# Fitting a minibinder to an ascorbate-specific EIIA protein

The surface this binder covers combines helices and neighboring loops, with nonpolar side chains set among polar ones. It belongs to the ascorbate-specific PTS system EIIA component from Spiroplasma, and the 66-residue binder meets it mainly through its third helix.

Target sequence: MKLFDKKLINYTDQLVSDWQTGVHLGSQLLINHGYVTPDFPEKVIKITNELGPYYVIAPQLALLHINVDPAILKTGISFTYFKNPIIFKDEPKYYVNFCLALAAVDGDSHMGLLQAVATLFTNQQFLQDLKNCSSQKELVKIIKKYDK

Starting binder: MSDEERKERLKRFVKEEEDTMTDSQIDKVVDLFVDAPPAEARILVKGYLHYMGVDYEAFKALRKNQ

Co-folded model of the target and the binder:
């Protein structure tokens, strides 16, 4: 796996009662592994309240991120798969199953991770396999197959 | 699709995503991503512009200094 680290991948079937809880849950892997501070999801929520859910970048896909900030401790990316989607707005294009969180210490690192995300999440077979994913083990297996 | 067609389609997409940009600013964003495959370019534009969602000019200035 080139883009993702196995310890930064999580499948959950937890129901997400509001989008703010979804942002906190989607940030938890980066927090727990020392990539960002707990301020990271709070800043994502603040920007969302001002600008809307700016990080929904493709169908079912969010890329939680902020500008270079003291809350970002090191460069990395996480994937939280929500079986039960985060609903950022009551419109299908804002229903998110694939919640990525991106921490980058500079602009070049940000663009590098963004490019890899764009390549992987435009692979139609990868997206089809994700649609049928039902467990953590299955998610890791799928990512290992396509993230080379 | 010709390079000019790809560029024009991406330019329309950038305008749809951020309607407050000048034509010069739009052209600079298009030039960053026009060589990527069209589906990837759309994700790249969204990730780039939405990375700047709070302050586009501040982000642009940081990029020049790197």
């Amino acid at each position: 796996m080139k883009l993702f680290d196995k310890k930064l991948i999580n499948y959950t079937d937890q129901l997400v009662s509001d989008w703010q809880t979804g942002v906190h849950l989607g940030s938890q892997l980066l927090i727990n592994h020392g990539y960002v501070t707990p301020d990271f999801p709070e800043k994502v929520i603040k920007i969302t309240n001002e600008l809307g859910p700016y990080y929904v970048i493709a169908p079912q896909l969010a890329l939680l991120h902020i500008n270079v900030d003291p809350a970002i401790l090191k460069t990395g990316i996480s994937f939280t798969y929500f079986k039960n989607p985060i609903i950022f707005k009551d419109e299908p294009k804002y229903y998110v199953n694939f919640c990525l969180a991106l921490a980058a210490v500079d602009g070049d690192s940000h663009m590098g991770l963004l490019q890899a995300v764009a390549t992987l999440f435009t692979n139609q077979q990868f997206l089809q396999d994700l649609k049928n994913c039902s467990s953590q083990k299955e998610l890791v297996k799928i990512i290992k197959k396509y993230d080379k | 699709m010709s390079d000019e067609e790809r560029k024009e389609r991406l330019k329309r997409f950038v305008k749809e995503e951020e309607d407050t940009m000048t034509d010069s600013q739009i052209d600079k964003v298009v030039d960053l991503f026009v060589d990527a495959p069209p589906a990837e370019a759309r994700i790249l534009v969204k990730g780039y512009l939405h990375y700047m969602g709070v302050d586009y000019e501040a982000f642009k200035a940081l990029r020049k200094n790197q």

However plausible they seem, all structures and binding effects here are computed, not measured. Each round changes the best design so far, called the incumbent.

## Beside the target's threonines

Q: Round 1 tries E40→H/H50→E in helix 3. Binder E40 touches target A118, T119 and T122, hydrogen-bonding to T119, while binder H50 touches target Y54 and bonds to its backbone. If built, would this variant be expected to outbind the incumbent?

A: Probably not; it would fall short. No reliable binding arrangement emerges. Lost hydrogen bonds may matter, but neither change is isolated.

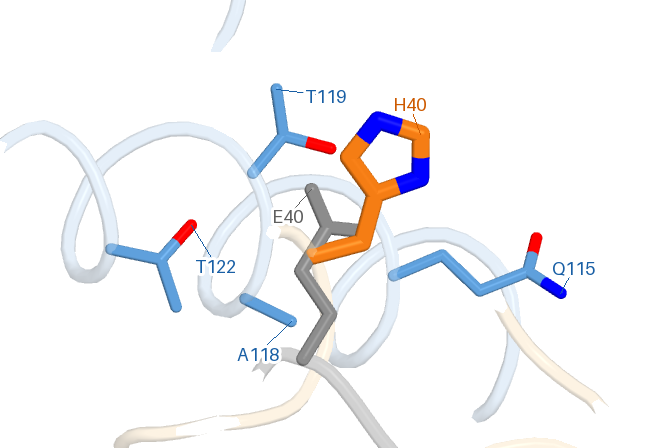
Binder E40→H, old side chain gray and new orange, with target Q115, A118, T119 and T122 in blue. Here and below, any dashes link polar atoms that lie close in one sampled model; some don't hold up in repeat predictions, and the text doesn't count them.

Q: Round 2 tries E40→V/R63→K, replacing the same glutamate and an arginine that grazes target M111. Is the predicted binding stronger or weaker?

A: Weaker. The binder's placement is uncertain. Valine cannot hydrogen-bond to target T119, a plausible cost, although the lysine may contribute.

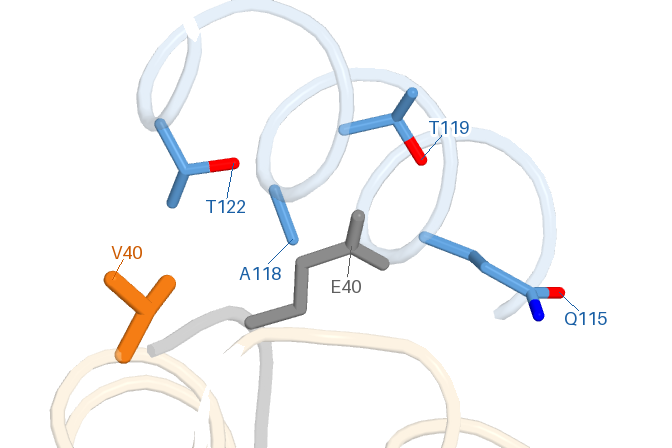
Binder E40→V beside target Q115, A118, T119 and T122.

Q: Round 3 tries A36→K, at a binder loop position with no lasting target contact. Is affinity expected to increase?

A: Yes, an increase is expected, and K36 joins the incumbent. The lysine also finds no lasting partner, and binder Y51 stops resting on target H65. These contacts do not explain the gain.

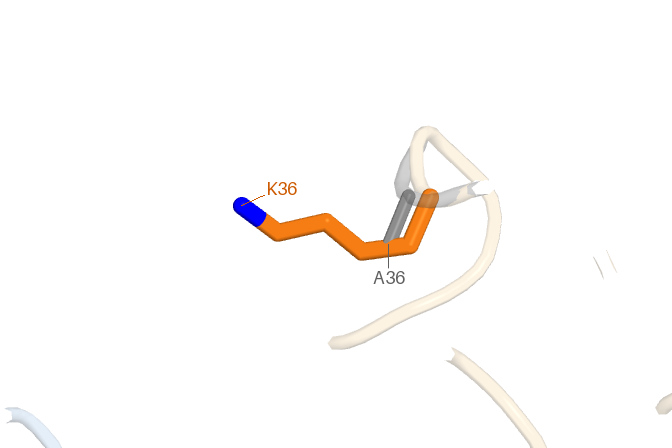
Binder A36→K, with no target residue close enough to draw.

Q: Round 4 tries A39→D/I43→V in helix 3. Binder A39 touches target T122, and binder I43 touches target A58 and A118. Once made, would this variant be predicted to beat the incumbent?

A: Probably not; it would trail. D39 still meets target T122, while V43 keeps target A118 and trades target A58 for I57. Either a partly buried charge or a smaller hydrophobic side chain could be responsible.

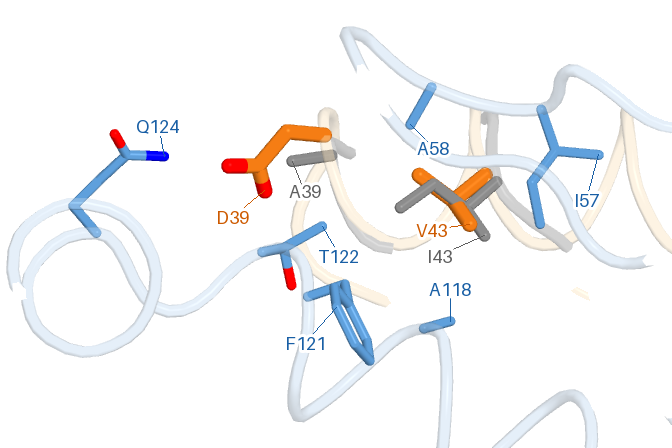
Binder A39→D/I43→V near target I57, A58, A118 and T122.

## Along the target's loops

Q: Round 5 tries E40→Q/Y51→R. Binder E40 bonds to target T119, and binder Y51, farther along helix 3, lies against target G107 and H110. Does this model as a stronger or weaker binder?

A: Weaker, with no dependable placement. Glutamine removes a charge, and arginine puts one where an aromatic ring sat; either might disturb the fit.

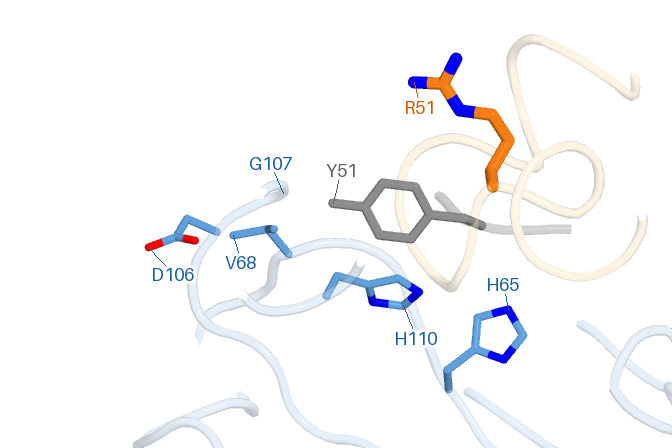
Binder Y51→R near target H65, D106, G107 and H110.

Q: Round 6 tries D19→P/H50→A. Binder D19 sits in a loop without a regular target partner, and binder H50 leans on target Y54. Should we expect higher affinity?

A: Yes, a large increase is predicted, and both changes are kept. A50 still touches target Y54, P19 has no regular partner, and binder I43 gains target T122. Alanine may fit more easily and proline may stiffen its loop, but this round cannot divide the credit.

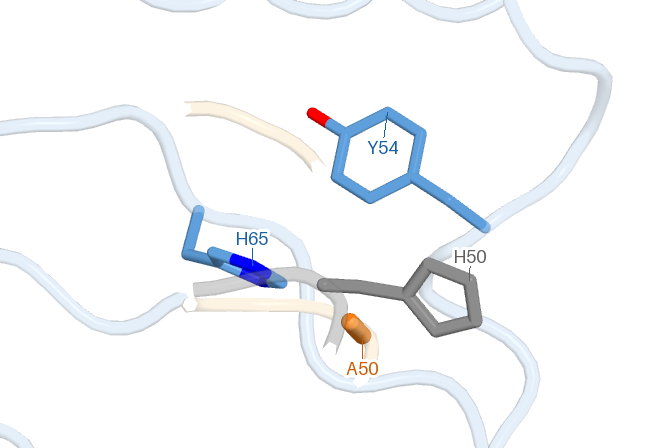
Binder H50→A beside target Y54 and H65.

Q: Round 7 tries K46→Y, where the helix 3 lysine lies along target I57. Assuming it were built, would we expect it to bind better than the incumbent?

A: Probably not; it would fall far short. No trustworthy complex is predicted. A rigid ring may fit poorly where a flexible, positive chain lay.

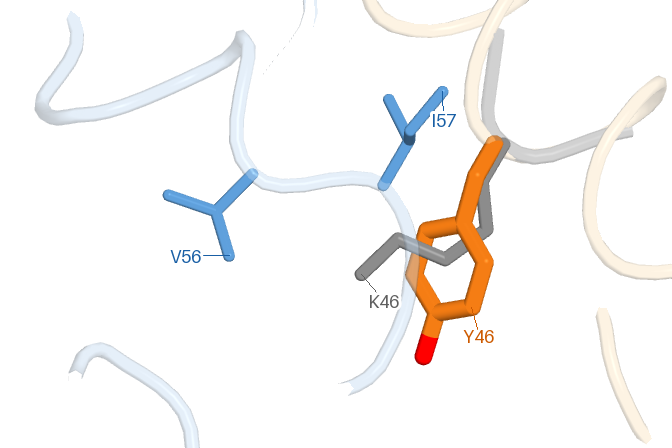
Binder K46→Y beside target V56 and I57.

## Across the target's helical face

Q: Round 8 tries L44→D. This helix 3 leucine nestles against target L114, Q115 and A118. Is computed binding stronger or weaker?

A: Much weaker, and the binder has no clear position. Aspartate probably sacrifices hydrophobic packing while pushing a charge into a largely nonpolar patch.

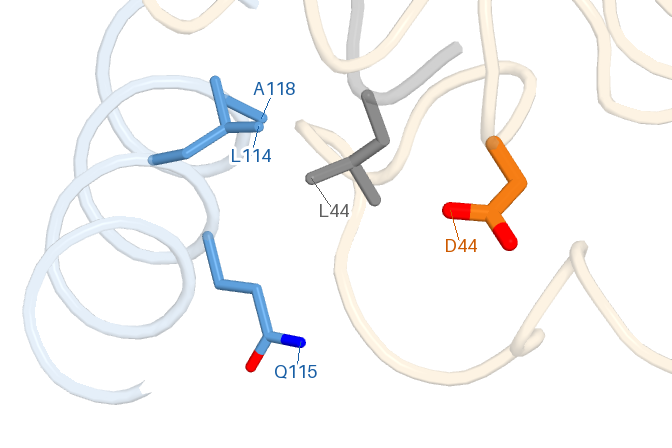
Binder L44→D, overlaid on the earlier pose, with target L114, Q115 and A118.

Q: Round 9 tries L44→Q/Y51→F, replacing that leucine and the tyrosine touching target G107 and H110. Is a rise in affinity expected?

A: No; a large drop is expected, with no reliable docking. Polarity at binder position 44 could again be costly, though the missing tyrosine hydroxyl may also matter.

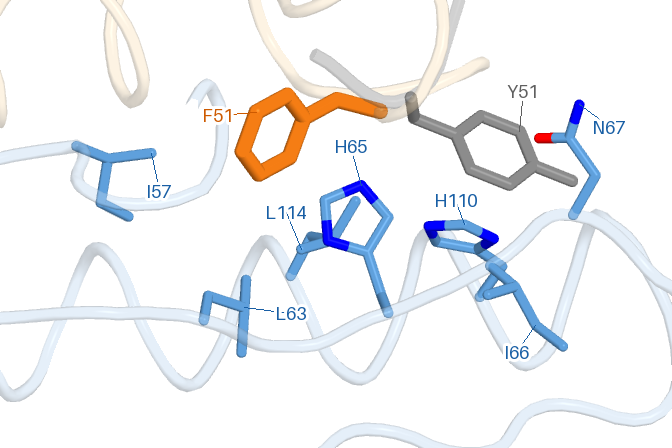
Binder Y51→F near target H65, I66, N67 and H110.

Q: Round 10 tries E40→Y alone. The glutamate touches target A118 and hydrogen-bonds to target T119. If made, would the variant be predicted to outbind the incumbent?

A: Probably not; it would lag far behind. Its placement is unresolved. This single change suggests that the site prefers glutamate's reach and bonding to a bulky ring.

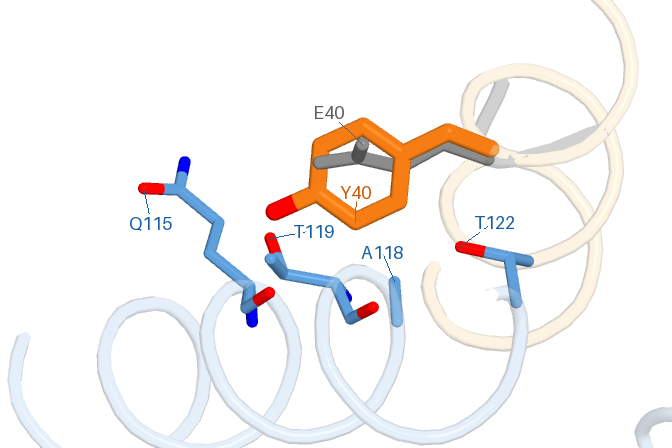
Binder E40→Y, overlaid on the earlier pose, with target A118, T119 and T122.

Q: Round 11 tries Y48→M/A50→G in helix 3. Binder Y48 covers target M111, and binder A50 meets target Y54. Is the prediction stronger or weaker binding?

A: Much weaker. M48 retains target M111, but G50 only brushes target Y54 and H65. Binder Y51 loses target G107 and gains a backbone hydrogen bond to target H65, while binder V54 reaches target I66. Glycine may loosen the helix, or methionine may substitute poorly for the ring.

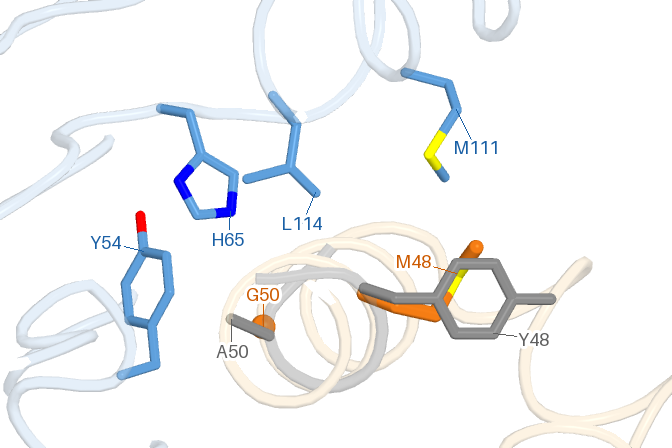
Binder Y48→M/A50→G near target Y54, H65, M111 and L114.

## The loop contacts and their surroundings

Q: Round 12 tries K46→R/D55→S in helix 3. Binder K46 touches target I57, and binder D55 touches target N67. Is affinity expected to rise?

A: Yes, a rise is expected, and both changes enter the incumbent. R46 keeps target I57, and S55 hydrogen-bonds to target N67. Binder I43 gains target I57 and binder V54 gains target I66, although binder E57 now sits near the similarly charged target E50. The new bond and packing may outweigh that repulsion; neither change is tested alone.

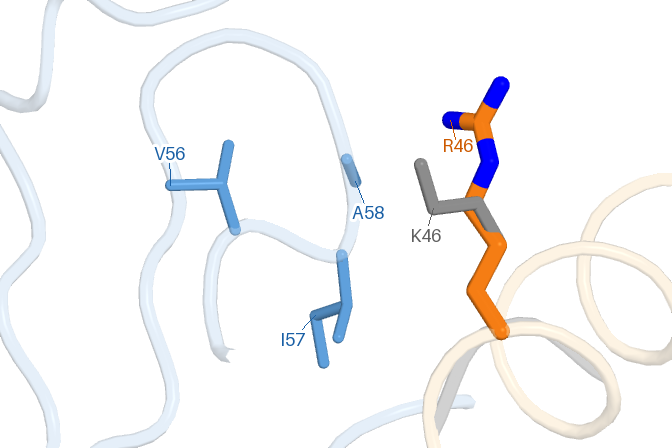
Binder K46→R beside target V56, I57 and A58.

Q: Round 13 tries A50→Y/Y51→R. Binder A50 touches target Y54, and binder Y51 touches target H65, G107 and H110. Would this variant, if built, be expected to bind better?

A: Probably not; it would do far worse. No convincing arrangement appears. Crowding at binder position 50, loss of the ring at 51, or both could explain it.

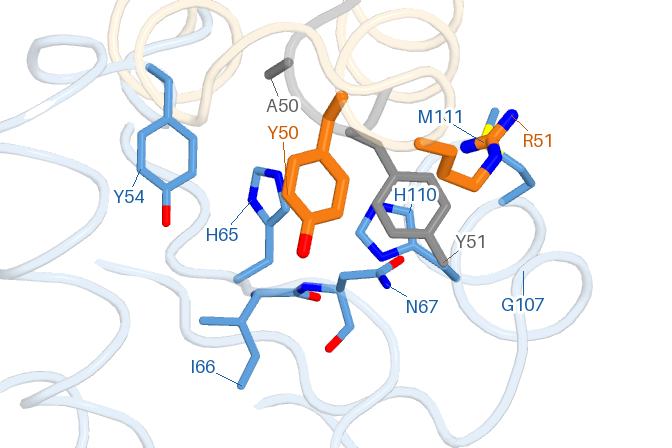
Binder A50→Y/Y51→R, overlaid on the earlier pose, with target Y54, H65, G107 and H110.

Q: Round 14 tries A50→H, restoring histidine where alanine meets target Y54. Is modelled binding stronger or weaker than the incumbent's?

A: Much weaker, even though H50 touches target Y54 and bonds to its backbone. Binder I43 loses target I57, binder A58 loses target N67, and binder E57 is no longer near target E50. The larger residue may shift the helix at a cost one hydrogen bond cannot repay, which supports a role for alanine in round 6.

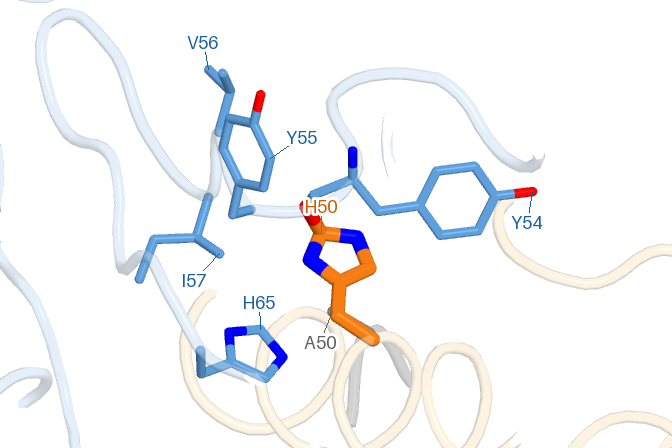
Binder A50→H near target Y54, I57 and H65.

Q: Round 15 tries E40→F/I43→V. Binder E40 touches target A118 and bonds to T119, while binder I43 spans target I57, A58, A118 and T122. Is greater affinity expected?

A: No; a steep decrease is expected, and the binding geometry is uncertain. Phenylalanine cannot supply the hydrogen bond and valine offers less surface, so both may contribute.

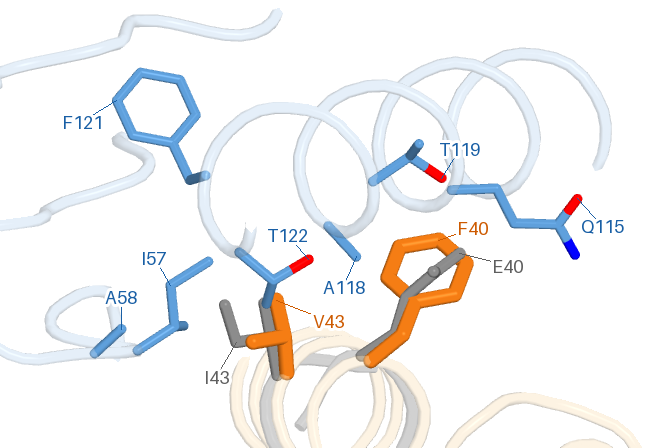
Binder E40→F/I43→V, overlaid on the earlier pose, with target I57, A58, A118, T119 and T122.

Q: Round 16 tries E18→A, at a binder loop position lacking persistent target contact. If built, would it be predicted to beat the incumbent?

A: Probably not; it would fall short. A18 also lacks a partner. Binder A58 loses target N67, and binder E57 leaves the vicinity of target E50, but how the loop change would cause this is unclear.

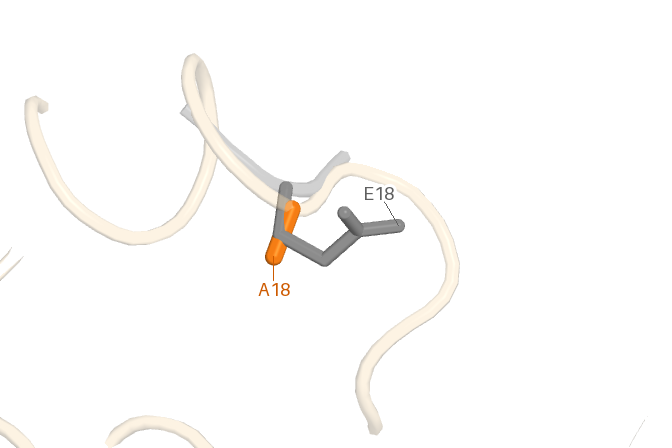
Binder E18→A, with no target residue close enough to draw.

## The whole interface

The best design carries D19→P/A36→K/K46→R/H50→A/D55→S and is predicted to bind far better than the start.

Final binder: MSDEERKERLKRFVKEEEPTMTDSQIDKVVDLFVDKPPAEARILVRGYLAYMGVSYEAFKALRKNQ

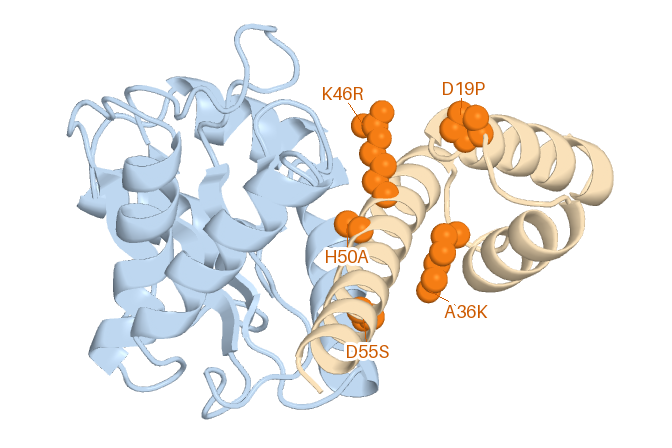
The final complex, with the target pale blue, the binder pale orange and side chains that differ from the start as orange spheres.

The predictions favor a hydrophobic face on binder helix 3: I43 and L44 around target A118, Y48 on target M111 with help from helix 2's F33, and Y51 against target H65, G107 and H110. Flanking it, they favor binder E40 bonding to target T119 and, tested only as a pair, R46 along target I57 with S55 bonding to target N67. Against target Y54, they prefer a small, helix-friendly alanine at binder position 50.

On the binder, the clearest predicted things to avoid are tyrosine at 40 or 46, aspartate at 44 and histidine at 50. Other replacements of E40, shortening I43, replacing Y48 or Y51, and glycine at 50 also look unfavorable, though that evidence comes only from paired changes.